User: This minibinder is designed against a DUF2073 domain-containing protein from Euryarchaeota. How does it sit on its target?

Target: MMGMEGVQMHLISKEMLEKMPSMEKLRMILDNVKEGKIVVLETGLTPEEEAKLIEMTMLEIDHENFIGIEVESYPVRERGVFSKLFGKPKGRLTVIGPANRLKTLEKQADVIKALVQV

Starting design: SLDFFVTPQKDGTLKVEIETNGVKIEFEVPMTYTSKDKKANKKIEKAVEKLIKEAGVKDAKFDFKIFTEGVKMAILIQLAALG

Predicted starting complex, target first:
């Protein structure tokens, strides 16, 4: 497996996610992942949406082109007095990619988690 | 939304392309990049600031933080894929 073409990522803002019906959102996510892109959501999916995404994934697995997805979630930490006063994380990033692409990230998982938390 | 494309180059750098709302910014960081690289991190921050300003992003402070973290993540993912 050669990484010569680079990595494509698509980050979807909270504003866009809130405007999309659930099925449109899930279709967009899955289509991007099937193209080999890593999708990053500013907000997470509901349990119902996650279950549906898994269902859609299983129906669309293709031995040559699409073997599934992997999902990881990371908290986003803000630095500053106001975030300490409220004691709440400011958000979470949900990362969705083709199966086995995120296994490469496991070598970098601690660094990625630290970066997202800073 | 923000699109990232991170590509290794023959000169030992990573070409980073970031795009939103039809505005595209391109810059380079070294393949030795880590999250502690202050020079590269400042370059990333300047690129995101320029992108947000030119693209007219509505929530500039929050989007600056999220976009900046996203760019760093994309770089680290590309480095992991190369290693």
């Amino acid at each position: 497996m050669m990484g010569m073409e680079g990595v494509q990522m698509h980050l979807i803002s909270k504003e866009m996610l809130e405007k999309m019906p659930s099925m449109e959102k899930l279709r967009m996510i899955l289509d991007n992942v099937k193209e080999g892109k890593i999708v990053v959501l500013e907000t997470g999916l509901t349990p119902e949406e996650e279950a549906k995404l898994i269902e859609m994934t299983m129906l669309e697995i293709d031995h040559e082109n699409f073997i599934g997805i992997e999902v990881e979630s990371y908290p986003v930490r803000e630095r500053g007095v106001f975030s300490k006063l409220f004691g709440k994380p400011k958000g979470r990033l949900t990362v969705i990619g083709p199966a086995n692409r995120l296994k490469t990230l496991e070598k970098q998982a601690d660094v990625i988690k630290a970066l997202v938390q800073v | 939304s923000l699109d990232f494309f991170v590509t290794p180059q023959k000169d030992g750098t990573l070409k980073v392309e970031i795009e939103t709302n039809g505005v595209k910014i391109e810059f380079e960081v070294p393949m030795t990049y880590t999250s502690k690289d202050k020079k590269a991190n400042k370059k990333i921050e300047k690129a995101v600031e320029k992108l947000i300003k030119e693209a007219g992003v509505k929530d500039a402070k929050f989007d600056f933080k999220i976009f900046t973290e996203g760019v760093k993540m994309a770089i680290l993912i590309q480095l992991a894929a190369l290693g």

Expert: Its first strand pairs with a target strand, with backbone hydrogen bonds from binder L2, F4 and V6 to target L11, M9 and V7, respectively. Its second helix lies alongside, where binder I66, F67, M73, A74 and I77 cover a largely hydrophobic surface. All structures and outcomes here are computed predictions, not measurements.

User: What happens with S1->L/E69->M/A74->Y in the binder?

Expert: Binder S1 grazes target H10, L11, I12 and M16. On the helix, E69 brushes target V118 and A74 rests on target M9. The variant is a far poorer predicted binder, with no reliable pose. Tyrosine may be too large for the alanine's space, but the three mutations cannot be judged separately.

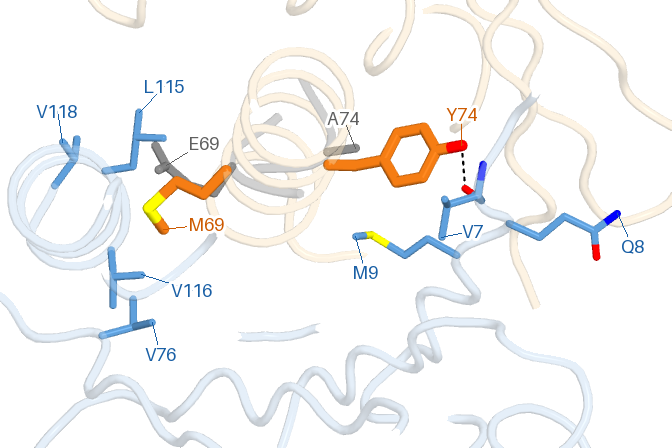
Binder E69->M/A74->Y near target M9 and V118, with old side chains gray, new ones orange and target residues blue. These views use one predicted model apiece and draw its polar contacts as dashes; the text counts only contacts that most of the models share.

User: What about V6->K/I66->Y/L82->Y?

Expert: Binder V6 pairs with target V7, I66 lies against target L11, E42 and V76, and L82 skims target G3. This is a much poorer predicted binder, and its placement is uncertain. A charge in the pairing strand or added bulk on the helix could be responsible.

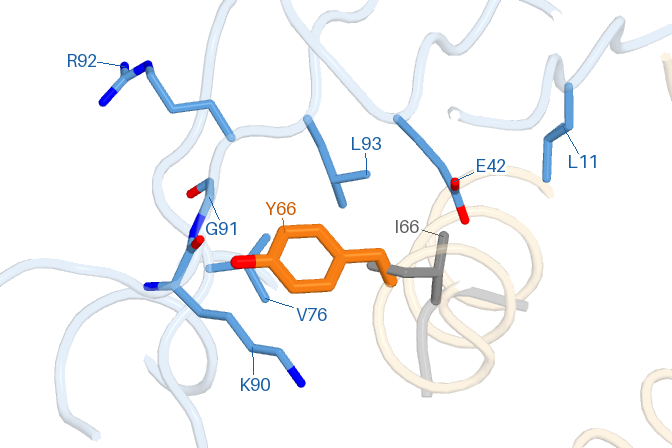
Binder I66->Y with target L11, E42, V76 and L93.

User: And F62->R?

Expert: F62, on the binder's second helix, leans on target E42. Predicted binding is about the same. Arginine forms a salt bridge with that glutamate, and binder L76 picks up target L115. The charge pair may only repay the cost of shedding water and losing the ring's packing.

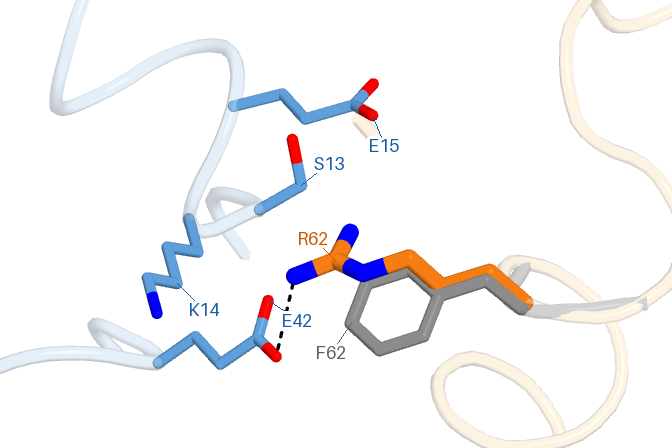
Binder F62->R near target E15 and E42, with the old binder laid onto the new pose.

User: What does K72->R do?

Expert: Binder K72 is on the same helix and has no lasting contact with the target. The variant is neither a better nor a poorer predicted binder. Arginine keeps the charge and likewise finds no steady partner, which probably explains the tie.

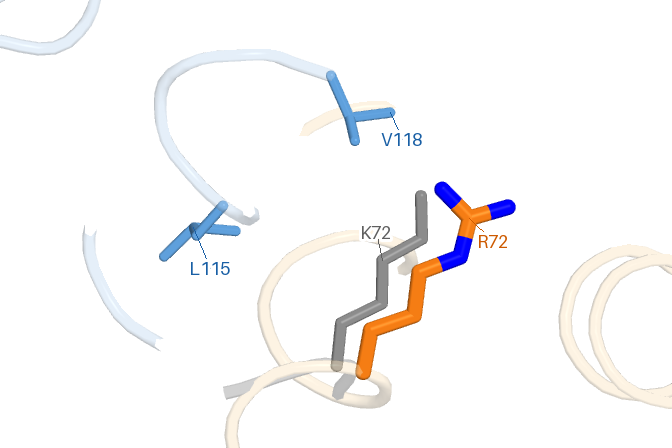
Binder K72->R with target L115 and V118.

User: How about S1->N?

Expert: S1, at the binder's tip, only grazes the target around H10 to I12 and M16. Predicted binding holds level. Asparagine settles against target I12 and hydrogen-bonds to the backbone of target S13, but contacts at a potentially mobile chain end may be worth little.

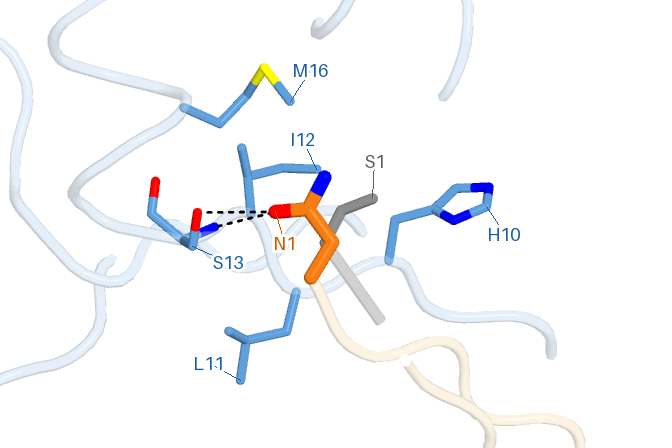
Binder S1->N beside target I12 and S13.

User: What comes of L2->D/F5->Y/K72->I?

Expert: Binder L2 pairs with target L11, F5 lies across target G6, V7 and Q8, and K72 has no steady partner. The result is a far poorer predicted binder with no dependable pose. Aspartate is a poor strand former and could disturb the pairing, though this variant does not isolate it.

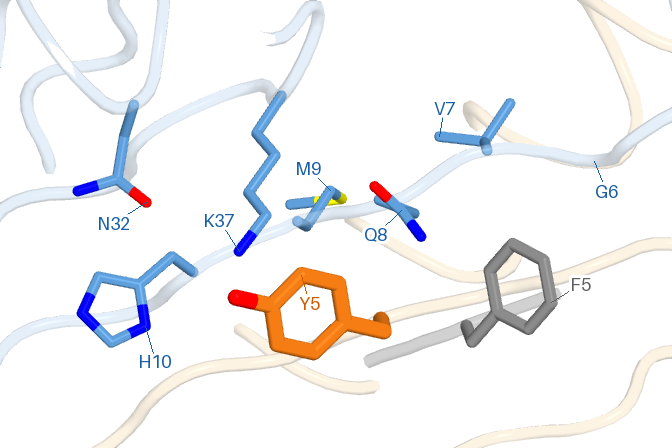
Binder F5->Y near target G6, V7 and Q8, with the variant laid onto the earlier design's pose.

User: And D3->N/A81->T/L82->F?

Expert: Binder D3 hydrogen-bonds to target H10. At the helix's end, A81 makes no steady contact and L82 brushes target G3. This variant is a poorer predicted binder and cannot be placed with confidence. Removing the charge beside the histidine might matter, as might either helix mutation.

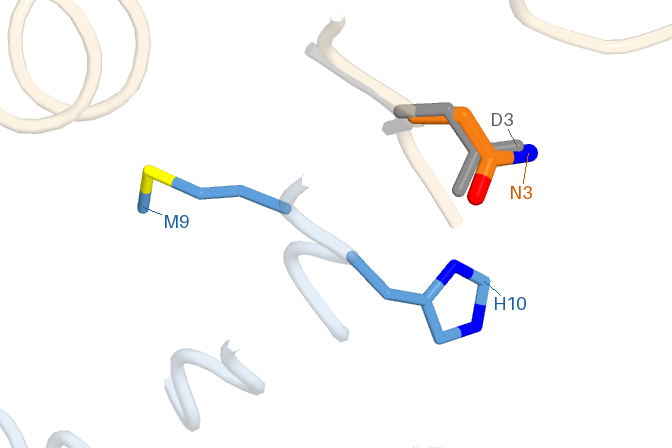
Binder D3->N with target M9 and H10.

User: What about V6->H alone?

Expert: Binder V6 holds target V7 through a backbone hydrogen bond. Histidine gives a far poorer predicted binder, without a trustworthy pose. Since the bond uses the backbone, the effect is probably indirect: a compact, beta-branched valine may keep the strand shaped and packed for pairing. That would also fit the earlier variant with lysine here.

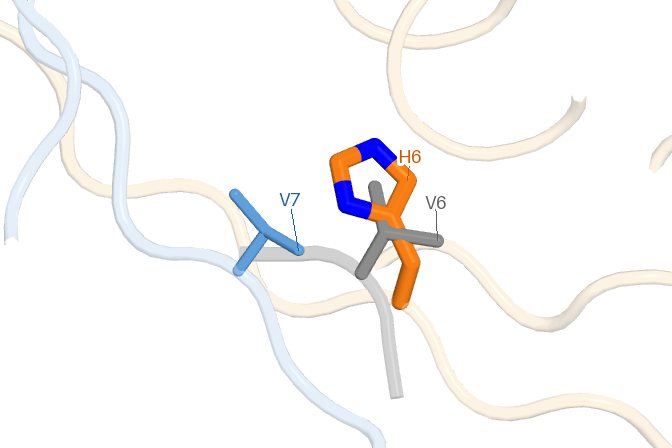
Binder V6->H beside target V7.

User: How does F62->N/I66->M/K72->R fare?

Expert: Binder F62 touches target E42, I66 meets target L11, E42 and V76, and K72 is unengaged. It is a comparable predicted binder. Methionine keeps target L11 and E42, while neither asparagine nor arginine makes a steady contact. The ring at binder position 62 therefore looks dispensable.

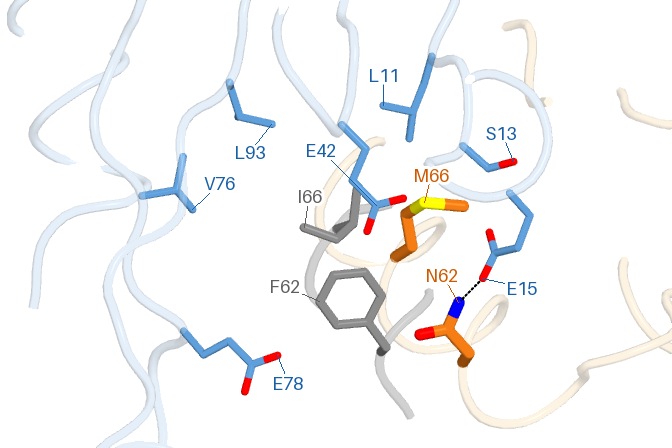
Binder F62->N/I66->M near target L11, E42 and V76.

User: And I77->Y?

Expert: I77, late in the binder's second helix, nestles against target V7, I38 and L105. Predicted binding is essentially unchanged. Tyrosine reaches target M9, I38, L102 and L105, while binder F62 leaves target E42. The site seems to accept a ring by trading contacts. The starting design remains the best design so far.

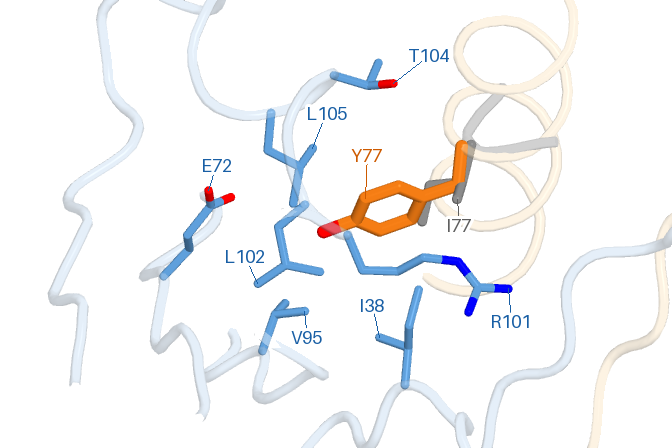
Binder I77->Y among target I38, L102 and L105.

User: What does F4->I do?

Expert: Binder F4 pairs with the backbone of target M9 and rests against target M9 and L11. This variant is a better predicted binder and becomes the best design so far. Isoleucine keeps both interactions with target M9 but drops L11, so the contacts alone do not explain the gain. Its beta-branched shape may favor the strand or fit more easily beside the helix.

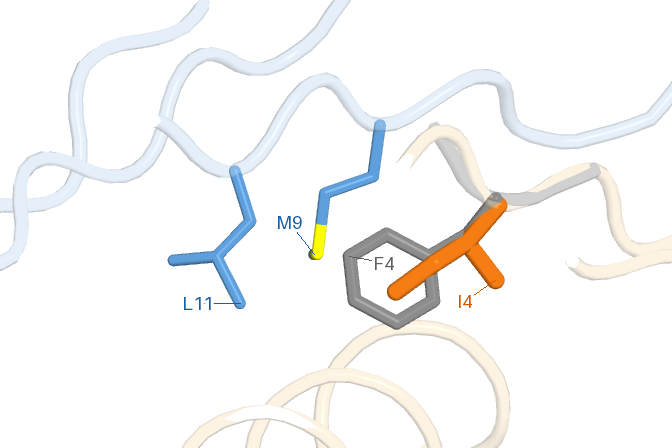
Binder F4->I with target M9 and L11.

User: With I4 carried forward, what about F5->Y/L76->R/I77->T?

Expert: Binder F5 covers target G6 to Q8, L76 skims target T104, and I77 meets target V7, I38 and L105. Together the mutations make a poorer predicted binder. In a shifted pose, tyrosine keeps only target Q8, threonine keeps only target V7, and arginine has no steady partner. Binder M73 loses target V95, and binder D59 approaches the like-charged target E15. Thinner hydrophobic packing is a plausible cause, though no single mutation can be blamed.

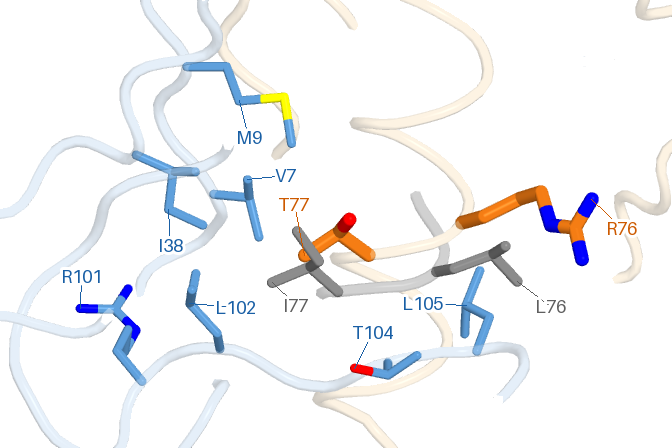
Binder L76->R/I77->T near target V7, I38, T104 and L105.

User: And D63->M?

Expert: D63, on the binder's second helix, has no persistent target contact. The variant is a far poorer predicted binder. The pose moves, and methionine merely grazes target S13. Contacts do not account for so large a loss; the aspartate may support the binder's own structure or charge balance.

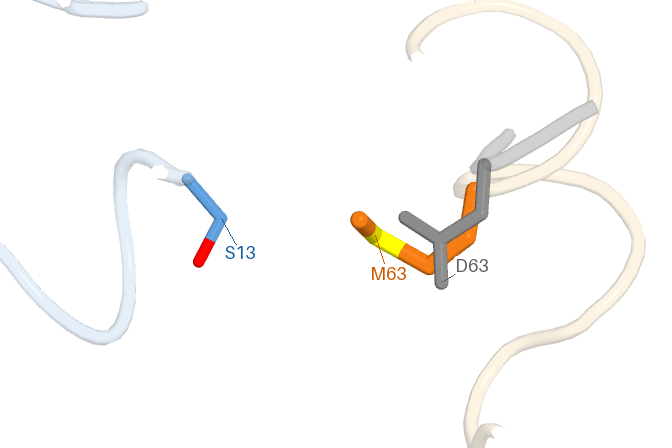
Binder D63->M near target S13.

User: What happens with F62->N/K65->M/G70->M?

Expert: Binder F62 rests on target E42, K65 hydrogen-bonds to the backbone of target R77, and G70 brushes target M9. Predicted binding stays about level with the best design so far. The binder repositions, with M70 against target L11, V40, F82 and F86, N62 skimming target L85, and M65 unengaged. Binder D3 gains a salt bridge to target K37, but I66 trades target L11 for L85, and M73 loses target V95 and L105. Gains and losses appear to cancel.

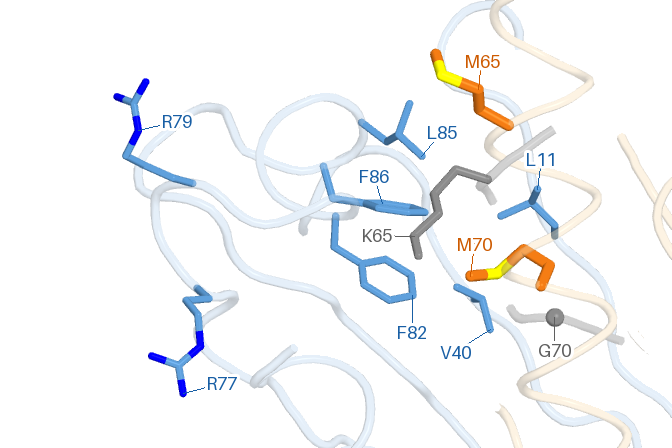
Binder K65->M/G70->M with target L11, V40, R77, F82 and F86.

User: How about F5->I/V6->R/I77->W?

Expert: Binder F5 spans target G6 to Q8, V6 pairs with target V7, and I77 sits against target V7, I38 and L105. This is a much poorer predicted binder, and no reliable pose emerges. Losing the valine is a likely contributor, given the result with histidine alone, although the other mutations may add to it.

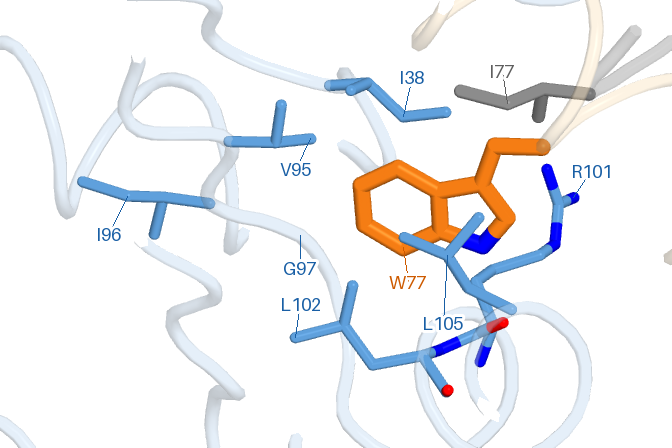
Binder I77->W near target I38, V95, L102 and L105.

User: And I66->Q?

Expert: In the best design so far, binder I66 lies against target L11 and L93. Glutamine makes it a poorer predicted binder. The new side chain touches target E42 instead, and the pose shifts. Binder F62, F67 and M73 lose target E42, L11 and V95, respectively, while binder L76 and A80 gain target L115 and Q108. A polar amide probably covers the two leucines less well.

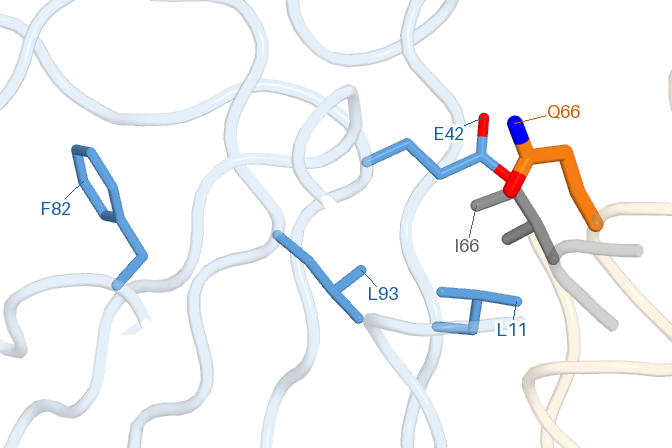
Binder I66->Q with target L11, E42 and L93.

User: What does L2->A do?

Expert: Binder L2 both pairs with target L11 and leans on it. The variant is a similar predicted binder. Alanine preserves the backbone bond, and binder I4 takes up contact with target L11 as binder I66 loses it. The backbone seems to matter more here than side-chain size. The best design so far keeps L2.

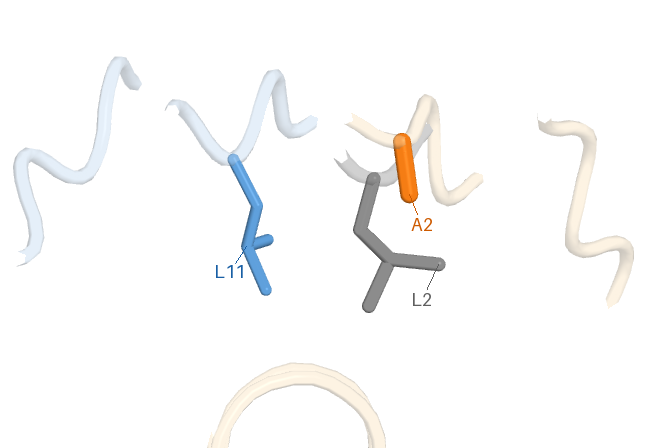
Binder L2->A beside target L11.

User: What about F62->R/I66->L/E69->M?

Expert: Binder F62 touches target E42, I66 covers target L11 and L93, and E69 has no steady partner. The combination is a better predicted binder and becomes the best design so far. In a shifted pose, arginine forms salt bridges with target E15 and E42, although the positive target K14 is close. Leucine meets target L11, S13 and E42, and methionine reaches target L93 and L115. Binder K72 gains target L115, while F67 loses target L11 and M73 loses target L105.

Charge pairing and wider hydrophobic cover may work together, but no mutation earns sole credit. F62->R alone is neutral in the starting design, and E69->M also appears in a far poorer variant.

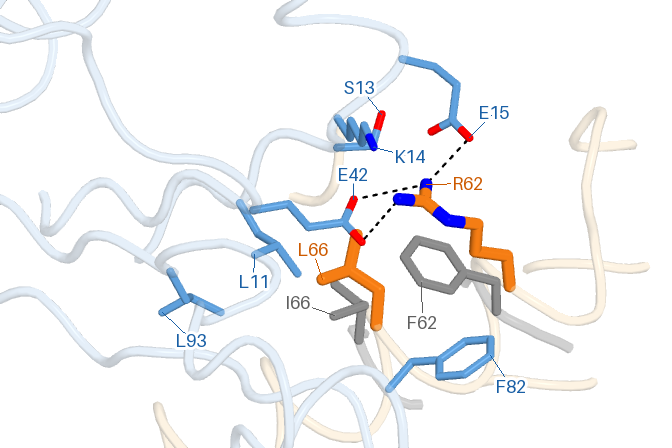
Binder F62->R/I66->L near target L11, S13, K14, E15 and E42.

User: Which design is best overall?

Expert: The one carrying F4->I/F62->R/I66->L/E69->M. It is a far better predicted binder than the start, with a confidently modelled interface.

Its sequence: SLDIFVTPQKDGTLKVEIETNGVKIEFEVPMTYTSKDKKANKKIEKAVEKLIKEAGVKDAKRDFKLFTMGVKMAILIQLAALG

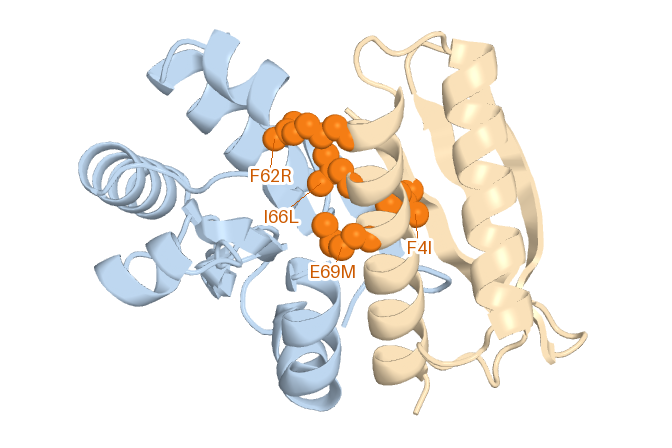
The whole final complex, with the target pale blue, the binder pale orange and side chains that differ from the start as orange spheres.

User: What does this target want from a binder?

Expert: The predictions favor a strand that pairs with target L11, M9 and V7 through binder positions 2, 4 and 6. Isoleucine is preferred to phenylalanine at 4, valine suits 6, and 2 accepts leucine or alanine. Between them, binder D3 hydrogen-bonds to target H10 and F5 covers target G6 to Q8.

On the helix, they favor hydrophobic side chains: leucine or isoleucine at 66 over target L11, M73 and A74 over target M9, and isoleucine or tyrosine at 77 against target I38 and L105. The best combination joins binder L66 with methionine at 69, facing target L93 and L115, and arginine at 62, facing target E15 and E42.

They argue against histidine at binder position 6, glutamine at 66 and methionine in place of D63, even though that aspartate has no steady target contact. With less certainty, since these come only in combinations, they also disfavor a positive charge at 6, aspartate at 2, a bulky ring at 74 and a small polar residue at 77.